# Mutating a nanobody against a Paenibacillus phage tail assembly chaperone

Target, a phage tail assembly chaperone from Paenibacillus: MTKKLTVAELLKMKDSLVNRKETTKNLYVESLASEITIKELPASIIEEATGMEERSDEYALLYGVSEPNLRDASLLAAYECNEPTDIVVKLFKVGEIKAIAGELMKLSGYGIDAVKVVDKQIKN

Starting nanobody, numbered sequentially along the chain: QVQLQESGGGLVQAGGSLTLSCAVSGLILSIDAMGWFRQAPGKEREFVAAIRWFAGSTYYTDSVKGRFTISRDNAKNTVFLQMNSLKPEDTAVYYCAAIDLARFRDPRGVEDYDYWGQGTQVTVSS

Predicted complex (target, then binder):
Amino acid sequence: MTKKLTVAELLKMKDSLVNRKETTKNLYVESLASEITIKELPASIIEEATGMEERSDEYALLYGVSEPNLRDASLLAAYECNEPTDIVVKLFKVGEIKAIAGELMKLSGYGIDAVKVVDKQIKN
Amino acid sequence: QVQLQESGGGLVQAGGSLTLSCAVSGLILSIDAMGWFRQAPGKEREFVAAIRWFAGSTYYTDSVKGRFTISRDNAKNTVFLQMNSLKPEDTAVYYCAAIDLARFRDPRGVEDYDYWGQGTQVTVSS
């Protein structure tokens, strides 16, 4: 039987949960022959992206790729961007954008294994 | 590198309306979010409203929801705060502020804003 979380345990965990670091992951991007680092997205960014009619994946990458910093002003100027998400489209292939966005969502707790129903086999 | 100038403040009777403007100059692509804050005499500066520059998502403090609207002009570098149904407790100096795009921050946090205007006085008489 799995252990149930208690209020007492949550009180002991407060400092670690309040101060926990954002989870990161390194990804290799084949077309660029280079690694990038992605980070856990804040809930506000996910919510903002979900409400967008276009470029929601690109928006997620703009904030979710932590190295290199895609929001760097010199980078945006050098690539002649008219809006910040232009940099994502100019640097990554469409399939890479989708793949990286999927990894960002997984890293942000949207993975299939993030939450599981505790199954007490009533019937199969 | 970003400069902000508020305008549109003044004296208005309770129940009235006022539109504040914030002109933005400098490197516009470096803006992540714009916000309005206010400070009444003897009180701390408090969050009023914010807009995420690219996504257009808006945020409001509870006391102004349904009465105030933050917006931006797509063609110009200007942010507006439309204030309707004004109350005497809305009296304050209103500040426009901006977050640098390179430094992701919470748009509701006064300590997270990188650039500030000089403020404009709003006085609501009863």

All structures and binding effects here are computational predictions, not experimental measurements.

## Round 1: A102W

Against this target, A102W is predicted to be strongly unfavorable. In the starting design, our first reference, A102 in CDR3 hydrogen-bonds through its backbone to target loop residues N69 and R71. The mutant cannot be placed reliably on the target. A bulky indole may be hard to accommodate where the main chain comes so close.

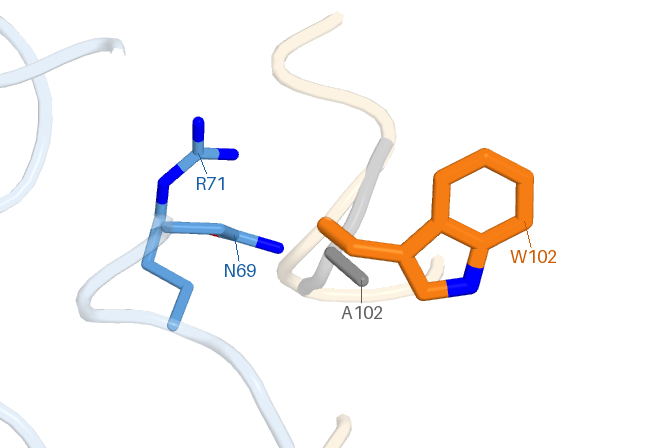
A102W near target N69 and R71, with the old side chain gray, the new one orange and target residues blue. Each close-up shows one of several predicted models, with close polar atoms joined by dashes; a bond that most other predictions lack is treated as absent in the text.

## Round 2: F54N

F54N is expected to leave complex formation essentially unaffected. F54, in CDR2, lies against target M52, Y59, E83 and T85, whereas the small, polar asparagine touches only P84. Giving up the ring costs little, which suggests that its contacts contribute less than their spread implies. The reference stays.

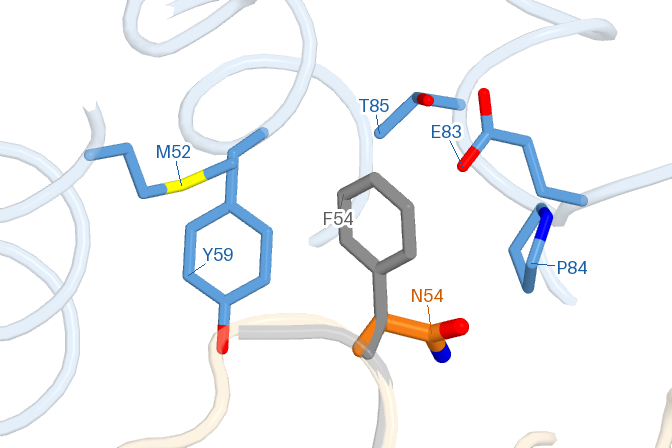
F54N with target M52, Y59, E83, P84 and T85.

## Round 3: R52H

For R52H, the computed verdict is highly detrimental. R52, in CDR2, rests against E48 on a target helix and forms a salt bridge with it. With histidine, no dependable binding geometry emerges. Histidine is shorter and mostly neutral, so it is probably a poor partner for this carboxylate.

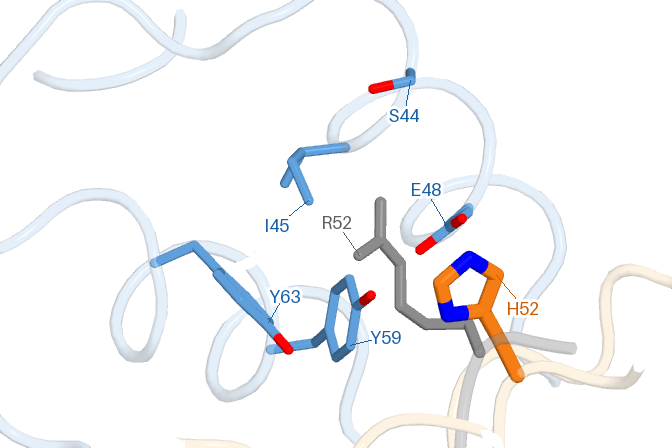
R52H with target E48 and nearby S44, I45, Y59 and Y63.

## Round 4: L29F

Grafting L29F onto the reference loosens its predicted grip. L29, in CDR1, nestles against target E83 and P84. The mutant's placement is uncertain, but one plausible reading is that a branched aliphatic chain fits here better than a larger, flat ring.

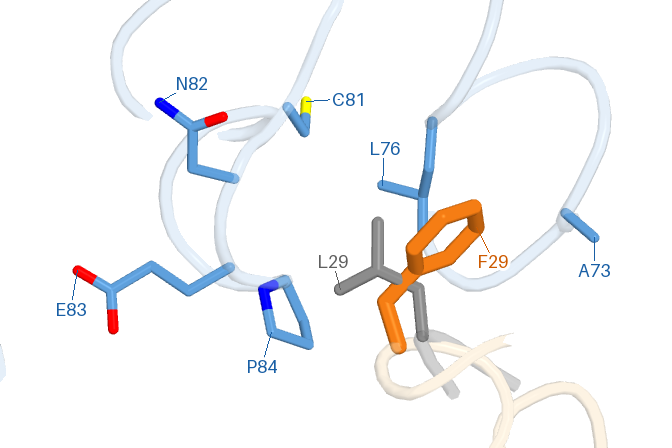
L29F with target L76, C81, E83 and P84.

## Round 5: L29Y/D32V

The L29Y/D32V variant is predicted to bind much more weakly than the reference. It replaces the leucine beside target E83 and P84, along with a CDR1 aspartate that touches and hydrogen-bonds to target Y63. Valine's side chain cannot make that bond. With two changes and no reliable model of the complex, we cannot apportion the loss.

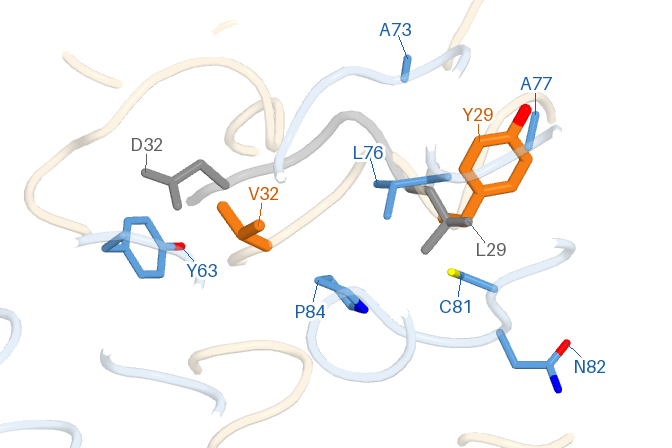
L29Y/D32V with target Y63, L76, C81 and P84.

## Round 6: L101P

L101P comes out as strongly unfavorable in the prediction. L101, in CDR3, contacts target R71 and P84 and makes a backbone hydrogen bond to R71. The mutant has no well-defined placement. Proline removes leucine's reach, lacks an amide hydrogen and constrains the loop, and any of these could matter.

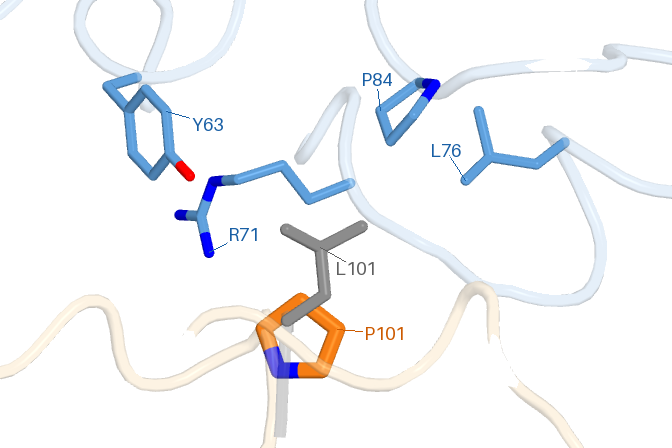
L101P laid onto the earlier design's pose, with target Y63, R71, L76 and P84.

## Round 7: F54W

F54W is predicted to favor complex formation. Phenylalanine touches target M52, Y59, E83 and T85, while tryptophan settles against E83 and P84. Asparagine also reaches P84 without benefit, so the gain may come from laying a broad ring against the proline. F54W joins the reference.

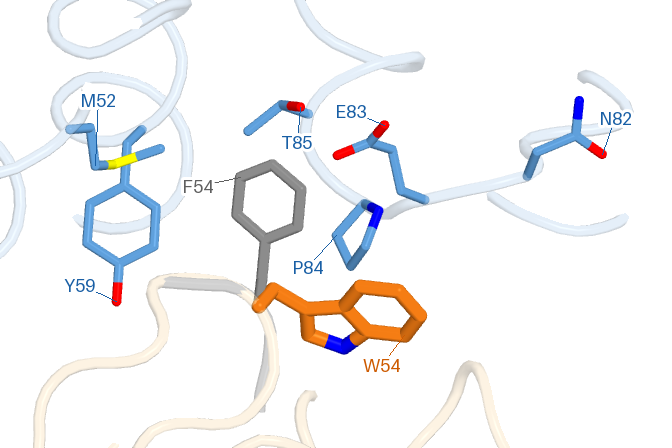
F54W with target M52, Y59, E83, P84 and T85.

## Round 8: A102W

Assessed with W54 present, A102W receives a predicted verdict of detrimental. Alanine's backbone bonds to target N69 and R71. Tryptophan keeps the R71 bond and leans on N69 and D72, but loses the N69 bond. Added surface against polar residues apparently does not repay the disturbed backbone pairing.

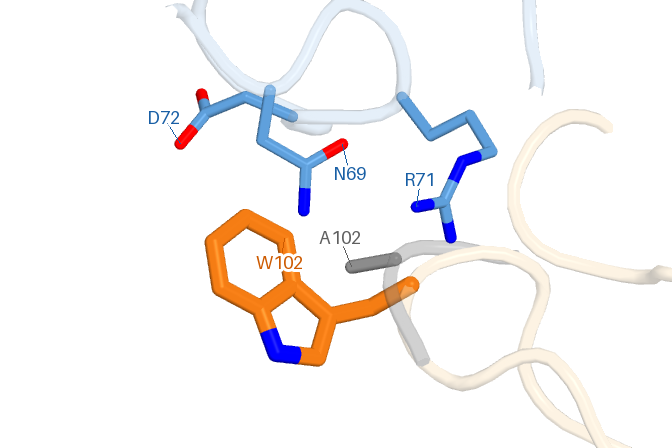
A102W with target N69, R71 and D72.

## Round 9: L101G

Adding L101G to the reference weakens its modelled hold. Leucine's contact with target P84 and its backbone bond to R71 disappear, leaving glycine only grazing R71. Binder A102 also loses its bond to R71, and a new salt bridge from binder D32 to that arginine does not compensate. The leucine side chain seems to brace the neighboring backbone.

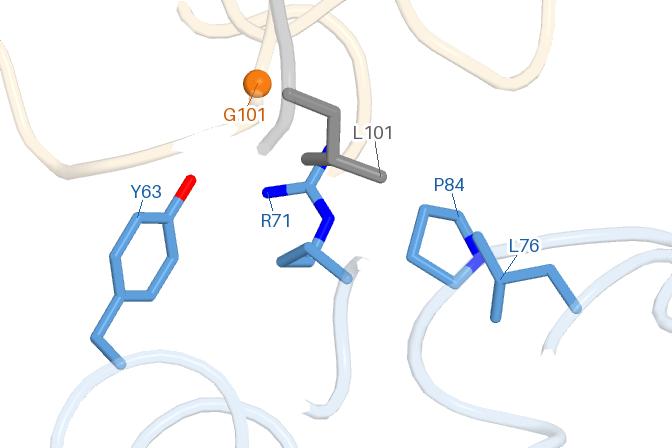
L101G with target Y63, R71, L76 and P84.

## Round 10: F104M/G109R

The F104M/G109R variant is a stronger predicted binder than the reference. Both positions are in CDR3. F104 contacts target P42, I45 and Y63; methionine keeps P42 and Y63 but trades I45 for K39, on a strand. Position 109 has no persistent target contact as either glycine or arginine.

A flexible methionine may fit this surface better, or arginine may act indirectly through the loop or overall charge. Neither mutation is tested alone, so both enter the reference with the credit unassigned.

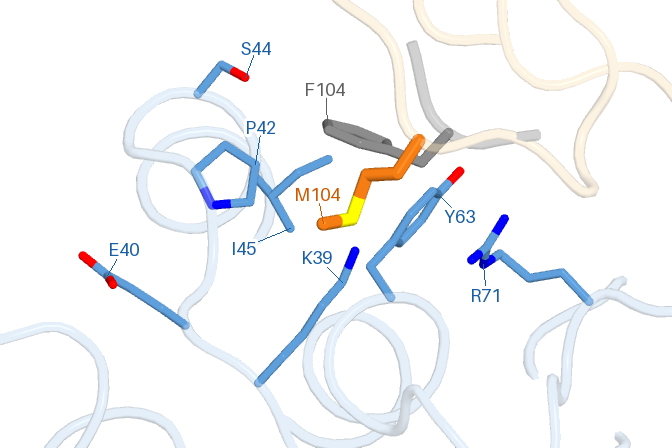
F104M with target K39, P42, I45 and Y63.

## Round 11: R52H

On the updated reference, R52H is predicted to be very unfavorable. Histidine still touches target E48, but offers a hydrogen bond in place of arginine's salt bridge. This suggests that the glutamate needs a charged partner and that a neutral donor falls short.

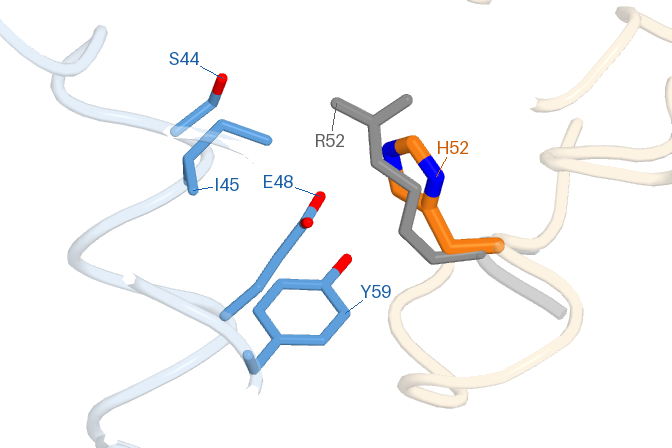
R52H with target S44, I45, E48 and Y59.

## Round 12: L101A

L101A is expected to disfavor complex formation strongly. A methyl group replaces the leucine that spans target R71 and P84, and the complex can no longer be modelled with confidence. Proline, glycine and alanine all fare worse, pointing to a need for leucine's hydrophobic bulk. The contacts do not explain why glycine, on an earlier reference, costs less.

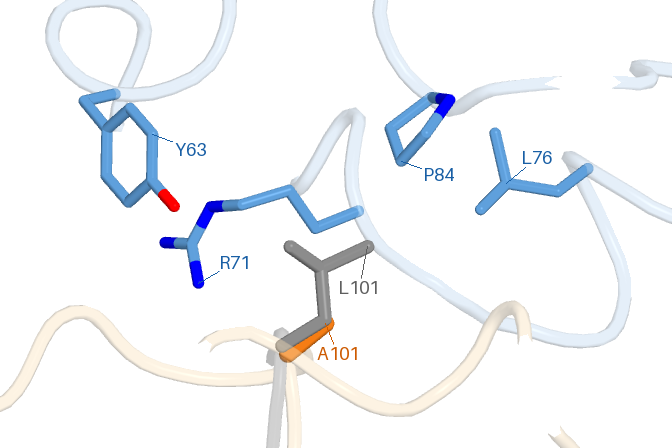
L101A with target Y63, R71, L76 and P84.

## Round 13: L27Y

The computed verdict on L27Y is inconsequential. L27, in CDR1, only brushes A73 on a target helix, and tyrosine makes fuller contact with it. Extra contact at this apparently peripheral spot brings no clear return, so the reference keeps leucine.

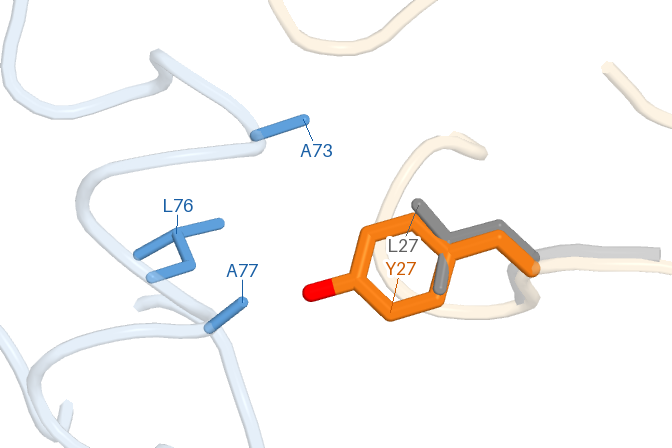
L27Y with target A73, L76 and A77.

## Round 14: R52Q

Introducing R52Q slackens the reference's predicted grip. Glutamine still touches target E48 but forms no salt bridge; it contacts target Y59 and hydrogen-bonds to both that tyrosine and Y63. Binder R105 picks up a salt bridge to E48 and a hydrogen bond to target Y59, while binder D32 loses its packing against Y63. The rearranged network seems only a partial substitute for a positive charge at 52.

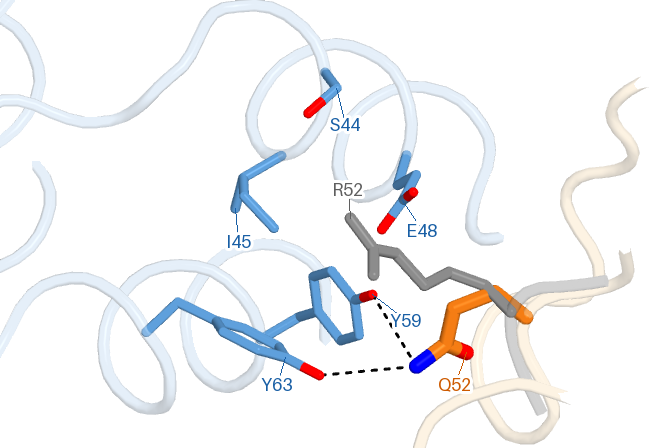
R52Q with target E48, Y59 and Y63.

## Round 15: W54F

The W54F variant is predicted to be a far weaker binder than the reference. The ring gives up tryptophan's contact with target P84, keeps E83 and returns to M52, Y59 and T85. This reversal supports round 7: touching more residues seems less valuable than a good fit against E83 and P84.

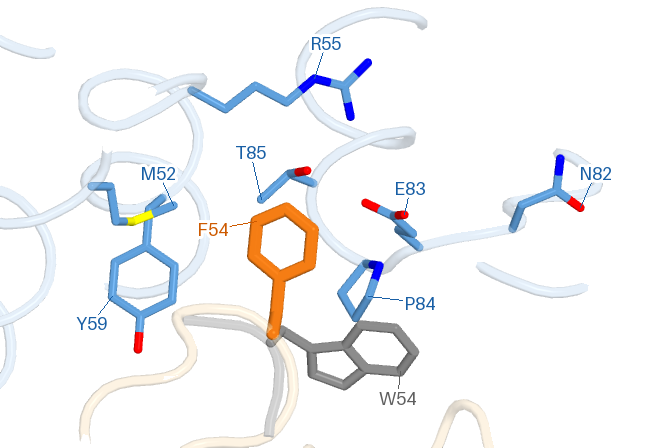
W54F with target M52, Y59, E83, P84 and T85.

## Round 16: L27I

For this target, L27I has no appreciable predicted effect. Leucine's glancing contact with target A73 gives way to no lasting contact at all. Since neither adding nor removing contact matters much, position 27 appears to contribute little. The reference is unchanged.

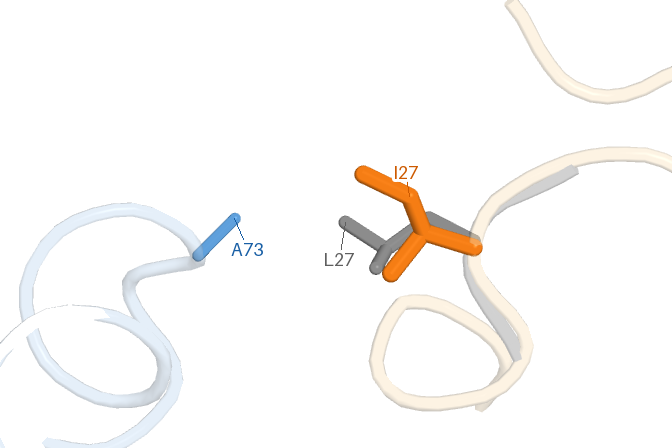
L27I with target A73.

## Round 17: D32L

D32L is predicted to hinder complex formation severely. Aspartate sits against target Y63 and hydrogen-bonds to it, which leucine's side chain cannot do, and the mutant finds no convincing placement. This single mutation suggests that position 32 needs a polar partner for the tyrosine, consistent with the double mutant in round 5.

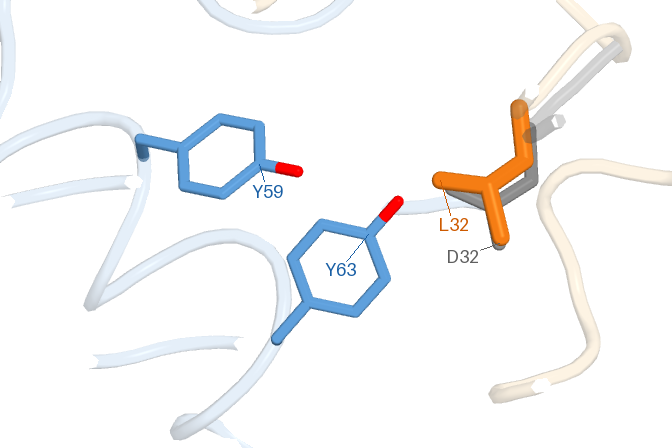
D32L with target Y59 and Y63.

## Round 18: R52K

R52K earns a predicted verdict of beneficial. Like arginine, lysine lies against target E48 and forms a salt bridge with it. Histidine and glutamine both lose that bridge and fare worse, so charge appears to be the requirement. The contacts do not explain lysine's edge over arginine, though its slimmer tip may fit more easily. R52K joins the reference.

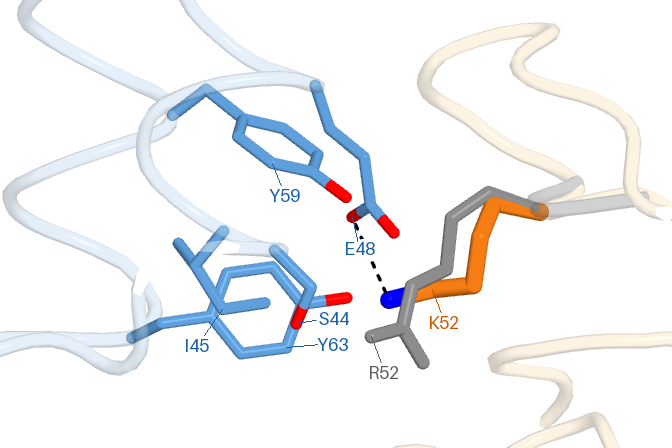
R52K with target S44, I45, E48, Y59 and Y63.

## The resulting design

The best design carries R52K/F54W/F104M/G109R. It is predicted to bind far better than the starting nanobody, with moderate confidence in the modelled interface.

Final sequence: QVQLQESGGGLVQAGGSLTLSCAVSGLILSIDAMGWFRQAPGKEREFVAAIKWWAGSTYYTDSVKGRFTISRDNAKNTVFLQMNSLKPEDTAVYYCAAIDLARMRDPRRVEDYDYWGQGTQVTVSS

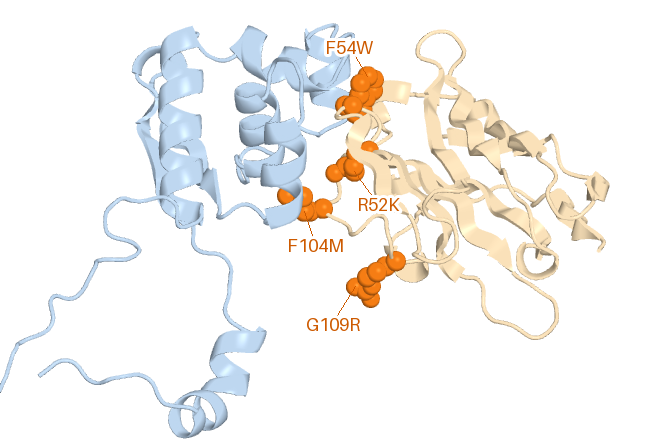
The whole final complex, with the target pale blue, the binder pale orange and side chains that differ from the start as orange spheres.

## What this target wants from a binder

At target E48, the predictions favor a long, positively charged side chain from binder position 52, with lysine ahead of arginine. Binder S57 and Y59 also contact this glutamate, although neither is varied. At target Y63, they favor keeping the hydrogen-bonding D32. Binder M104 also meets Y63, along with I45 in the final model, but is supported only together with R109.

Around target P84, the predictions favor hydrophobic side chains of particular shapes: tryptophan at 54 and leucine at 29 and 101. Along the target loop bearing N69 and R71, they favor preserving the backbone hydrogen bonds from L101 and A102, with alanine preferred to tryptophan at 102.

The changes to avoid, by these predictions, are neutral residues at 52, aliphatic replacements at 32, aromatic rings at 29, small residues or proline at 101, and bulk at 102. Position 27 tolerates both substitutions tried but gains from neither.